Q: An aspartate sits in a loop of the target, a leucine-rich repeat protein from Brachyspira, within reach of both chains of an antibody Fv.

The target sequence is: MKLPNNLETIPDSMLESCGSINTITIPASVKKIENSVFFYCKNFENIRFLNGNLQSMTVGKDIFAGCPLKNVYIPKNSSASDEEWRNTLGIKSTVKIIRE

The starting antibody is: VH: EVQLVESGGGLVQPGRSLKLSCLASGSTSGINTMKWIRQAPGKGLEWVASISVSSGSTYYADTVKGRFTISRDNARNTLYLQMTSLRSEDTALYYCAALSLSSSGTIREFWGPGTVVTVSS VL: EIVLTQSPTTMAASPGEKVTLNCLASSSVYSVTWYQQKSGASPKLWIYGTSNLASGVPNRFSGSGSGTSYSLAISSMEAEDVATYYCLHKSVYGLYTFGAGTKLELK

This is the structural model for those sequences.
């Protein structure tokens, strides 16, 4: 799925229970991800963040609830630690954080 | 289970204002989004506005932007629609709806019976 | 802006017939939601995320589609299925668009 390059907010429940999405890229313009954006997206395995500045983003609760998330891709030069990303995104230790 | 009851509709002249209320009761903790949807007599459904419960972000249809304001009183579980500069095309039954997400992944949406707004000279 | 075009505008079906209602999006969308509204009643969420049946919806209903073309199907029409059905899309900007509806009648 490709989001618009100028999107600033990902609204809550945007893709609720969508079965067609495996991977999504979050544009660098995004400043806010509301609650439950990917609620029970049953094939959703991978998310890529183009903005490495974690502190510039507000991230809601339960955004990956019911998702089979495997990999989170972040910019190589992100100054935030893997733990900071993990805590902010609310993801389990089994989810890999991959710097690219 | 969530119950929604709208109030505040009525007959008003063009250019005037009304404020609609929607009281949510019951098991409201799972409510993610609240919306106003309207239906003109004999016509289809039209989304008017919505608000995110968690973030407070608001969204408006182009037809009402700048004239209507959606808001929510979290303590009272009440949704509002402040309508100004009313026009005859705003005449409709106004529904309140609430989208509820459960921890088990179940999605439910609750609707009230609606409140009638009539804008006529 | 996404426009949803529902067809047919009105449809009649005899008990036991298969029914298919169509929702065509003006450009590609990732999912469609369906509502059922009976005369004199508030709408009910019927199908969400294209193919997930809402609570209490009979298994004779199904939803499908991708890209621009989506449908709601009833495998065997029953009298209680008489209603107007609306499709809905939520954009990435948080804006909702309803189709104009299909009125399903008993033949």
């Amino acid at each position: 799925m490709k989001l618009p390059n100028n999107l600033e907010t990902i609204p809550d429940s945007m893709l609720e229970s969508c079965g067609s999405i495996n991977t999504i890229t979050i544009p660098a313009s995004v400043k806010k991800i509301e609650n439950s954006v990917f609620f029970y997206c049953k094939n959703f395995e991978n998310i890529r963040f183009l903005n490495g500045n974690l502190q510039s983003m507000t991230v809601g609760k339960d955004i990956f609830a019911g998702c089979p998330l495997k990999n989170v891709y972040i910019p190589k030069n992100s100054s935030a630690s893997d733990e900071e990303w993990r805590n902010t995104l609310g993801i389990k230790s089994t989810v890999k954080i991959i710097r690219e | 289970e969530v119950q929604l009851v709208e109030s505040g509709g009525g007959l008003v002249q063009p250019g005037r204002s009304l404020k609609l209320s929607c009281l949510a009761s019951g098991s409201t903790s799972g409510i993610n989004t609240m919306k106003w949807i309207r239906q003109a007599p004999g016509k289809g459904l039209e989304w008017v506005a919505s608000i995110s419960v968690s973030s407070g972000s608001t969204y408006y249809a182009d037809t009402v932007k700048g004239r209507f304001t959606i808001s929510r009183d979290n303590a009272r579980n009440t949704l509002y629609l402040q309508m100004t500069s009313l026009r005859s095309e705003d005449t409709a039954l106004y529904y309140c709806a609430a989208l509820s997400l459960s921890s088990s992944g179940t999605i439910r949406e609750f609707w009230g019976p609606g409140t009638v707004v009539t804008v006529s000279s | 802006e996404i426009v949803l075009t529902q067809s047919p505008t009105t449809m009649a079906a005899s008990p036991g017939e298969k029914v298919t209602l169509n929702c065509l999006a003006s450009s590609s969308v990732y999912s469609v939601t369906w509502y059922q509204q009976k005369s004199g009643a508030s709408p009910k969420l019927w199908i969400y995320g294209t193919s997930n049946l809402a609570s209490g919806v009979p298994n004779r209903f199904s939803g499908s589609g991708s890209g621009t073309s989506y449908s709601l199907a009833i495998s065997s029409m029953e009298a209680e299925d008489v209603a107007t059905y609306y499709c809905l899309h939520k954009s990435v900007y948080g804006l909702y668009t309803f189709g104009a509806g299909t009125k399903l009648e008993l033949k």

With each chain numbered sequentially, how do the two proteins meet?

A: Every structure and binding effect here is a prediction, and none of these antibodies has been made or assayed. That aspartate, target Asp12, touches heavy Asn32 and hydrogen-bonds to heavy Ser52 and, through its backbone, to light Lys90. Heavy Ser55 and Ser57 hydrogen-bond to target Glu34, while heavy Leu101 and Ile107 rest against target Phe39. Light Tyr30, Val92 and Tyr93 cover the target's largely nonpolar N-terminal stretch.

Q: The first trial is heavy p.Asn32Lys/p.Ser104Met. How does it fare?

A: Predicted binding is reduced. In the parent sequence, heavy Asn32 in CDR-H1 lies against target Asp12, and heavy Ser104 in CDR-H3 grazes target Tyr40. The variant cannot be placed reliably, so its new contacts are unknown.

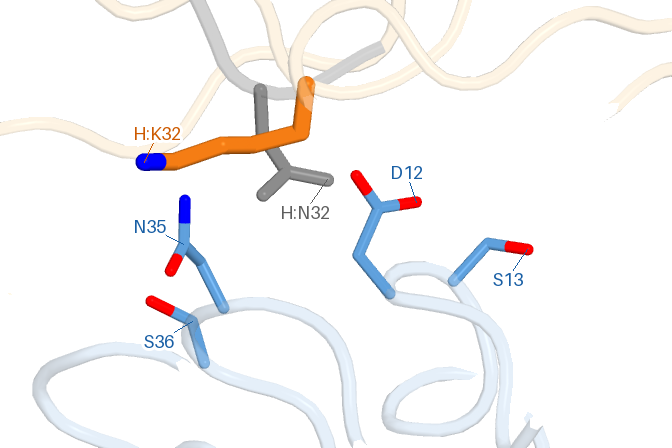
Heavy p.Asn32Lys, with the old side chain gray, the new one orange, and target Asp12, Ser13, Asn35 and Ser36 blue. In every panel, a dashed line is a polar contact in that particular model; the text counts only contacts that most of the models share.

Q: What about heavy p.Ser54Lys/p.Leu99Phe?

A: The calculation strongly disfavors it. Heavy Ser54 in CDR-H2 originally contacts target Asn35, and heavy Leu99 in CDR-H3 just reaches target Glu16. Both side chains grow, but without a dependable structure neither can be singled out.

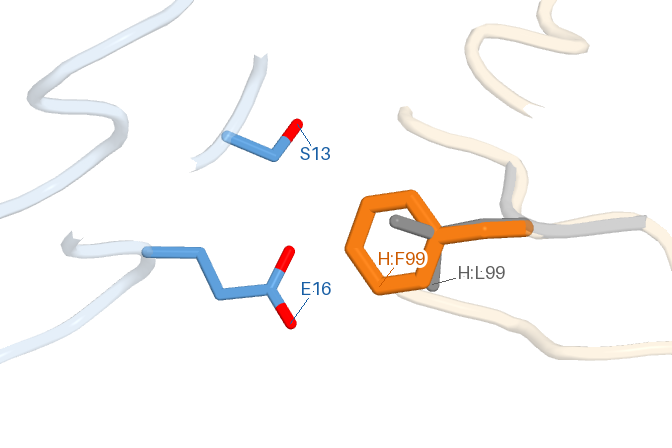
Heavy p.Leu99Phe, overlaid on the earlier design's pose, with target Ser13 and Glu16.

Q: And heavy p.Ser54Ile/light p.Tyr30Met?

A: It is predicted to bind much more weakly. The heavy chain loses a hydroxyl beside target Asn35, and CDR-L1 loses the ring that lies on target Met1 and Ile21. Where the replacements settle is uncertain.

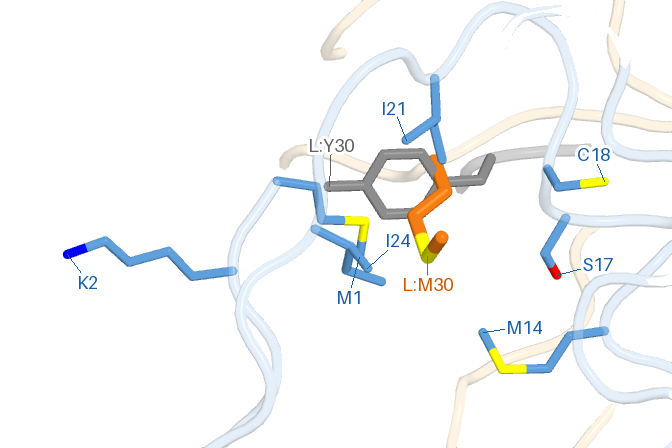
Light p.Tyr30Met among target residues including Met1, Cys18 and Ile21.

Q: What does heavy p.Tyr59Ile/light p.Tyr30Ile do?

A: The modelled interface deteriorates, leaving no trustworthy arrangement. Heavy Tyr59 in CDR-H2 only brushes target Pro11 and Glu34 in the parent sequence. At light position 30, isoleucine, like methionine, may cover the target's nonpolar patch less well than a broad ring, though neither is tried alone.

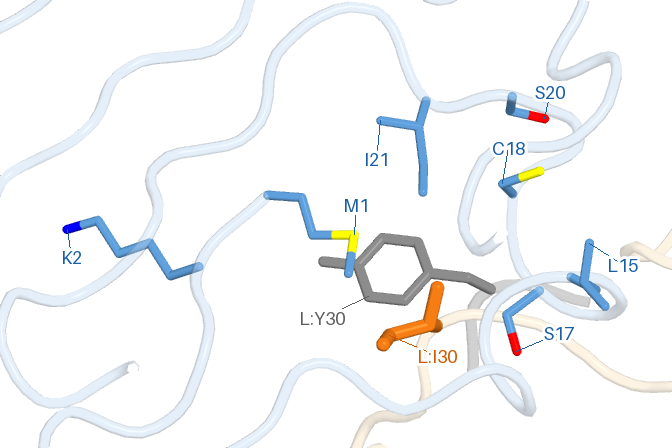
Light p.Tyr30Ile with target Met1, Leu15, Ser20 and Ile21.

Q: How does heavy p.Thr33Tyr/p.Tyr59Asn compare?

A: It is predicted to be deleterious. Heavy Thr33 in CDR-H1 has only marginal contact with target Asp12, and heavy Tyr59 is similarly peripheral. With the new geometry unresolved, these faint contacts do not explain the loss.

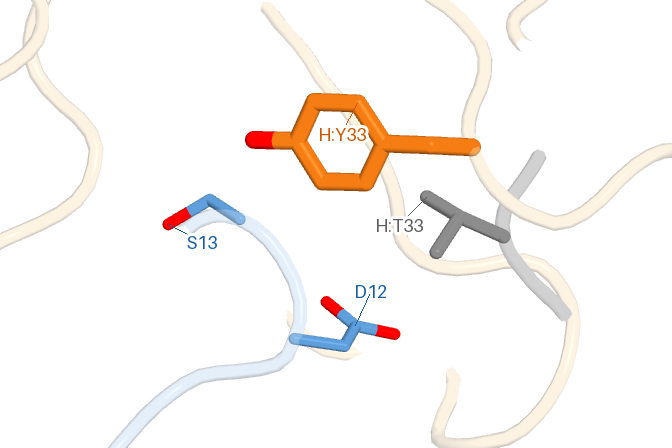
Heavy p.Thr33Tyr beside target Asp12 and Ser13.

Q: What follows from heavy p.Asn32Leu/p.Gly105Tyr?

A: Predicted binding is greatly reduced, and no clear binding mode emerges. Leucine removes an amide next to target Asp12. Heavy Gly105 in CDR-H3 skims target Phe39 and Tyr40, where a large side chain might crowd the target or distort the antibody loop.

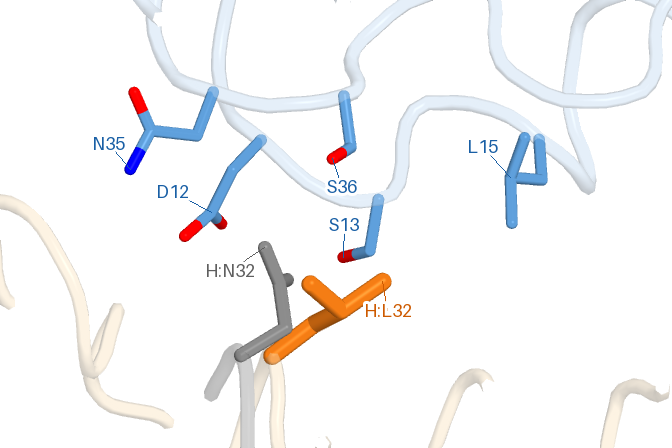
Heavy p.Asn32Leu with target Asp12, Ser13 and Asn35.

Q: And from heavy p.Asn32Asp/p.Thr33Lys?

A: Predicted binding is improved, and this becomes the parent sequence. Where threonine scarcely reaches, heavy Lys33 forms a salt bridge with target Asp12 and hydrogen-bonds to its backbone. Heavy Asp32 gains a hydrogen bond to target Ser13, although its negative charge sits near target Asp12. Heavy Tyr59 also settles against target Pro11. The lysine plausibly offsets the repulsion, but the credit belongs to the pair.

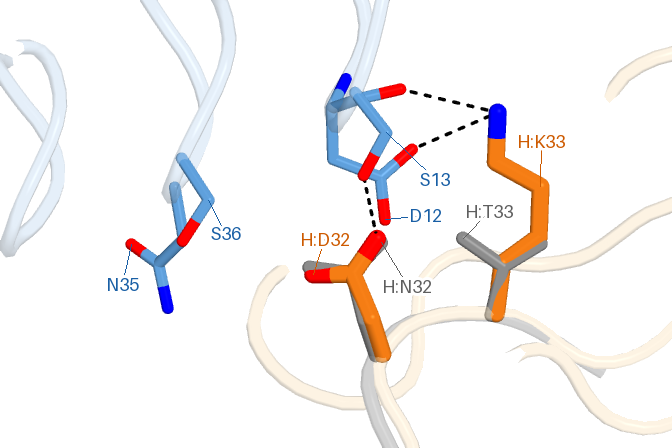
Heavy p.Asn32Asp/p.Thr33Lys with target Asp12, Ser13, Asn35 and Ser36.

Q: On that background, what does heavy p.Ser52Lys/p.Ser104Gly give?

A: It is disfavored by the calculation. Heavy Lys52 trades serine's hydrogen bond to target Asp12 for packing against target Asp12, Glu34 and Asn35 and a hydrogen bond to the Asn35 backbone. Heavy Gly104, like serine, grazes target Tyr40. New salt bridges join heavy Lys33 to target Glu16 and light Lys90 to target Asp12, while heavy Tyr59 loses a hydrogen bond to target Glu34. The added contacts apparently fail to repay what is disturbed.

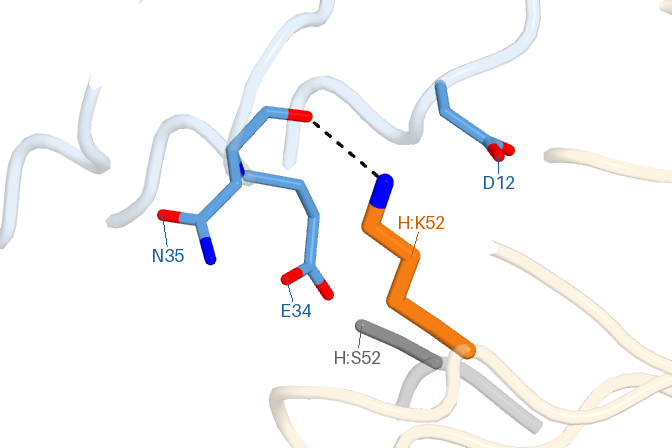
Heavy p.Ser52Lys with target Asp12, Glu34 and Asn35.

Q: What happens with heavy p.Leu101Ala/p.Ser103Arg, both in CDR-H3?

A: The variant is predicted to bind more weakly. Heavy Ala101 still touches target Phe39, and heavy Arg103 keeps serine's backbone hydrogen bond to target Tyr40. Elsewhere, heavy Ile107 loses its packing against target Glu16, and heavy Asp32 loses both its bond to target Ser13 and its closeness to target Asp12. Alanine may also bury less of the target's ring than leucine does.

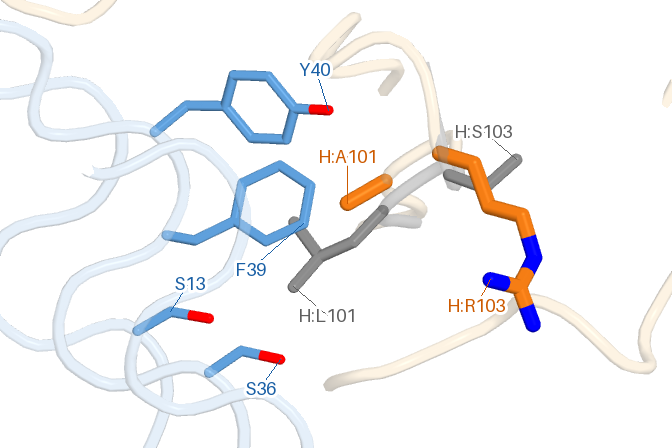
Heavy p.Leu101Ala/p.Ser103Arg with target Ser13, Ser36, Phe39 and Tyr40.

Q: How about heavy p.Gly105Leu/light p.Gly94Ser?

A: The modelled interface deteriorates sharply, and the variant's placement is uncertain. Heavy Gly105 borders target Phe39 and Tyr40, and light Gly94 in CDR-L3 borders target Pro11. Both contacts are faint, so either glycine may matter more for its small size or backbone freedom.

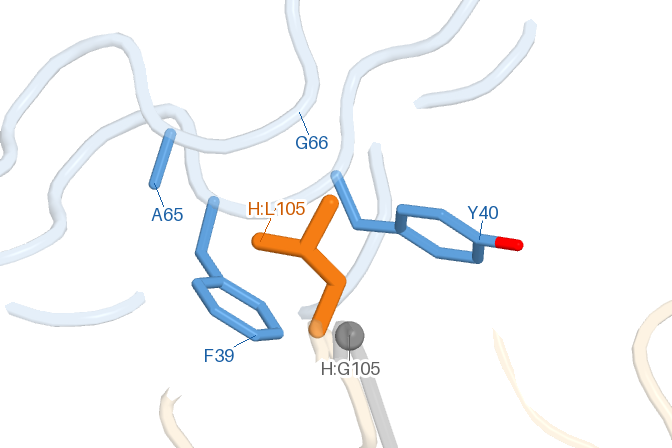
Heavy p.Gly105Leu with target Phe39, Tyr40, Ala65 and Gly66.

Q: What is the prediction for heavy p.Asp32Gly/p.Ser55Thr?

A: It is predicted to be strongly deleterious. In the parent sequence, heavy Asp32 hydrogen-bonds to target Ser13, and heavy Ser55 in CDR-H2 to target Glu34. Glycine has no side chain to offer, and threonine keeps a hydroxyl but adds a methyl group. The model is too uncertain to show whether the bond to target Glu34 survives.

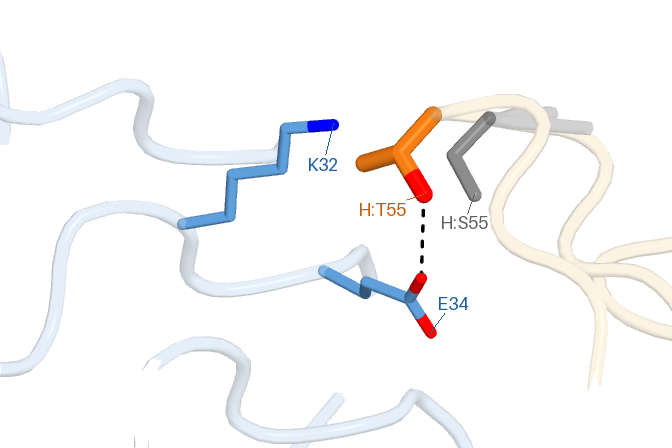
Heavy p.Ser55Thr beside target Lys32 and Glu34.

Q: And for heavy p.Ser52Glu/p.Gly105Arg?

A: Predicted binding is much reduced, with no reliable geometry. Glutamate replaces a hydrogen-bond donor to target Asp12 with a like charge, which probably repels it. Arginine brings bulk to the glycine position beside target Phe39 and Tyr40.

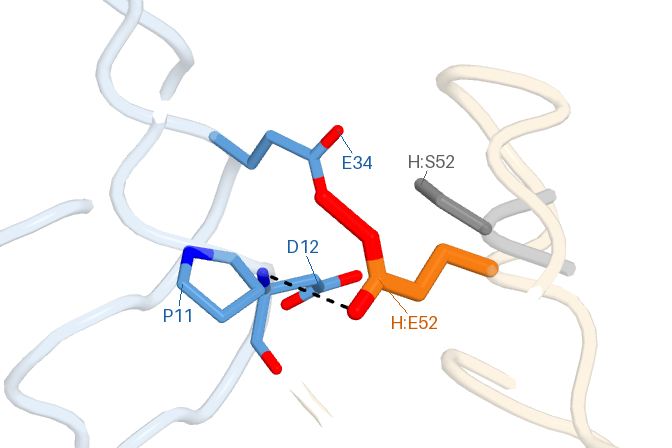
Heavy p.Ser52Glu with target Pro11, Asp12 and Glu34.

Q: How does the trial of light p.Asn52Ser/p.Val92Ile turn out?

A: It is heavily disfavored by the calculation. Light Asn52 in CDR-L2 hydrogen-bonds to the backbone of target Ser17, and light Val92 in CDR-L3 nestles among target Leu3, Pro4 and Met14. Serine could be too short or isoleucine too large, but there is no credible structure to decide.

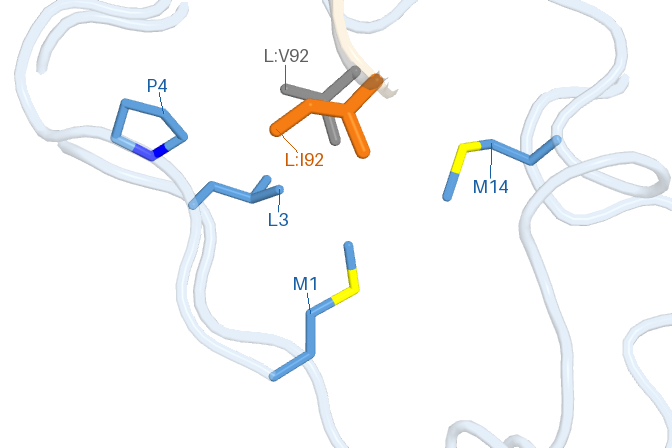
Light p.Val92Ile with target Met1, Leu3, Pro4 and Met14.

Q: What about heavy p.Ser52Leu/p.Ser54Ile?

A: This pair is predicted to bind far more weakly. In the parent sequence, these serines hydrogen-bond to target Asp12 and Asn35, respectively. The new contacts are undetermined, but hydrocarbon side chains cannot make those bonds and probably suit this polar surface poorly.

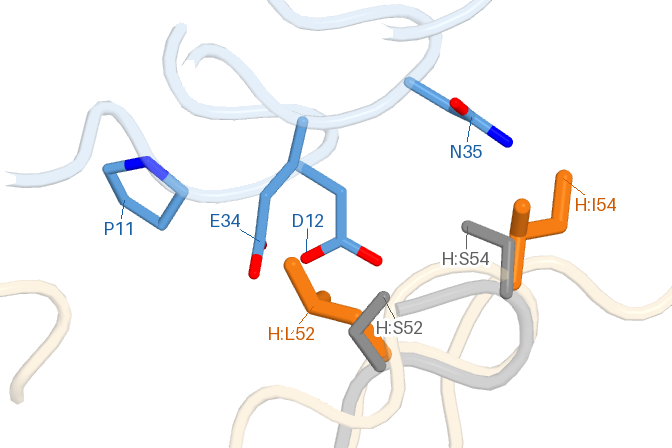
Heavy p.Ser52Leu/p.Ser54Ile, overlaid on the earlier design's pose, with target Pro11, Asp12, Glu34 and Asn35.

Q: What does heavy p.Leu99Arg/light p.Ser31Asp do?

A: It is predicted to be beneficial, and both mutations join the parent sequence. Heavy Arg99 forms a salt bridge with target Glu16, which leucine only brushes. Light Asp31 in CDR-L1 turns a glancing contact with target Cys18 into packing. Light Lys90 also pairs with target Glu16, light Val92 reaches target Leu7, and heavy Lys33 takes over from heavy Asp32 in bonding to target Ser13. Heavy Asp32 no longer lies close to target Asp12, and heavy Tyr59 loses its bond to target Glu34. Better charge matching may underlie the gain.

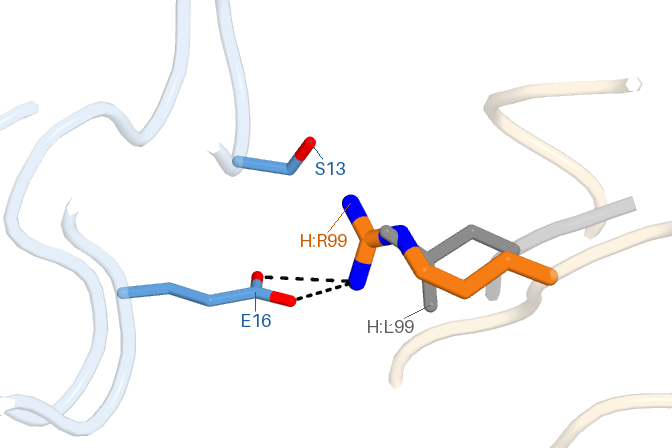
Heavy p.Leu99Arg with target Ser13 and Glu16.

Q: And heavy p.Arg99Phe/light p.Tyr96Phe?

A: The modelled interface improves, and the pair is carried forward. Heavy Phe99 lies against target Glu16 in place of the salt bridge, while light Phe96 in CDR-L3 keeps tyrosine's contact with target Met14 without the hydroxyl. Heavy Asp32 again bonds to target Ser13 and approaches target Asp12, and light Lys90 loses a hydrogen bond to the target Ser13 backbone. Since light Lys90 still pairs with target Glu16, reach may matter more than charge at heavy position 99. Heavy Phe99 also appears in the strongly disfavored trial with heavy Lys54, which suggests that its partner or background is responsible there.

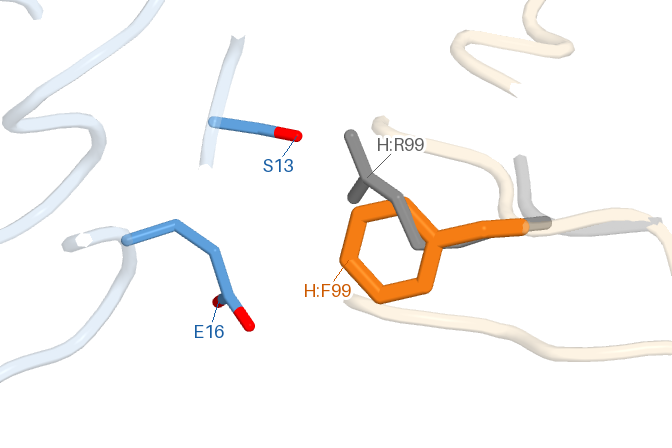
Heavy p.Arg99Phe with target Ser13 and Glu16.

Q: Which design is best overall?

A: That last one, which is predicted to bind far more tightly than the start. It carries heavy p.Asn32Asp/p.Thr33Lys/p.Leu99Phe and light p.Ser31Asp/p.Tyr96Phe.

Its sequence is: VH: EVQLVESGGGLVQPGRSLKLSCLASGSTSGIDKMKWIRQAPGKGLEWVASISVSSGSTYYADTVKGRFTISRDNARNTLYLQMTSLRSEDTALYYCAAFSLSSSGTIREFWGPGTVVTVSS VL: EIVLTQSPTTMAASPGEKVTLNCLASSSVYDVTWYQQKSGASPKLWIYGTSNLASGVPNRFSGSGSGTSYSLAISSMEAEDVATYYCLHKSVYGLFTFGAGTKLELK

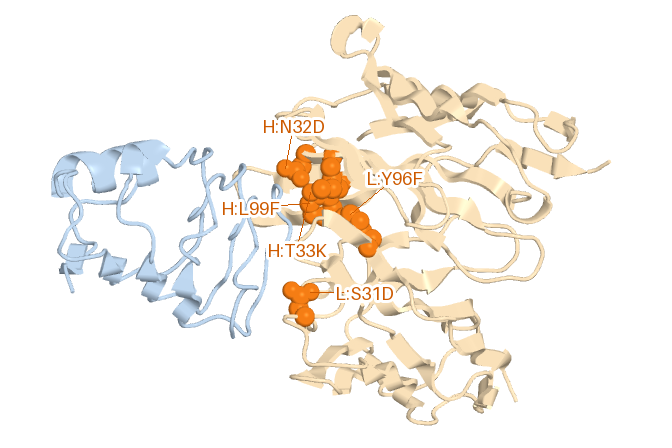
The whole final complex, with the target pale blue, the antibody pale orange, and side chains that differ from the start as orange spheres.

Q: What does this target want from a binder?

A: The predictions favor positive charges and small hydrogen-bond donors against its acidic, polar surface. Heavy Lys33 pairs with target Asp12 and light Lys90 with target Glu16, while heavy Ser52, Ser54, Ser55 and Ser57 engage target Asp12, Asn35 and Glu34. The favored designs also have aspartate at heavy position 32, and the best of them reach target Glu16 with arginine or phenylalanine at heavy position 99.

For the nonpolar patches, the models favor aromatic and aliphatic cover. Light Tyr30, Val92, Tyr93 and Phe96 lie over the target's N-terminal region, heavy Tyr59 on target Pro11, and heavy Leu101 and Ile107 on target Phe39.

The calculations disfavor variants that enlarge heavy Ser52, Ser54 or Gly105, or remove the ring from light Tyr30 or heavy Tyr59. Lysine near the target's acids is no general remedy, since variants carrying it at heavy position 32, 52 or 54 all lose ground. Every trial changes two residues, so these preferences remain inferences from pairs.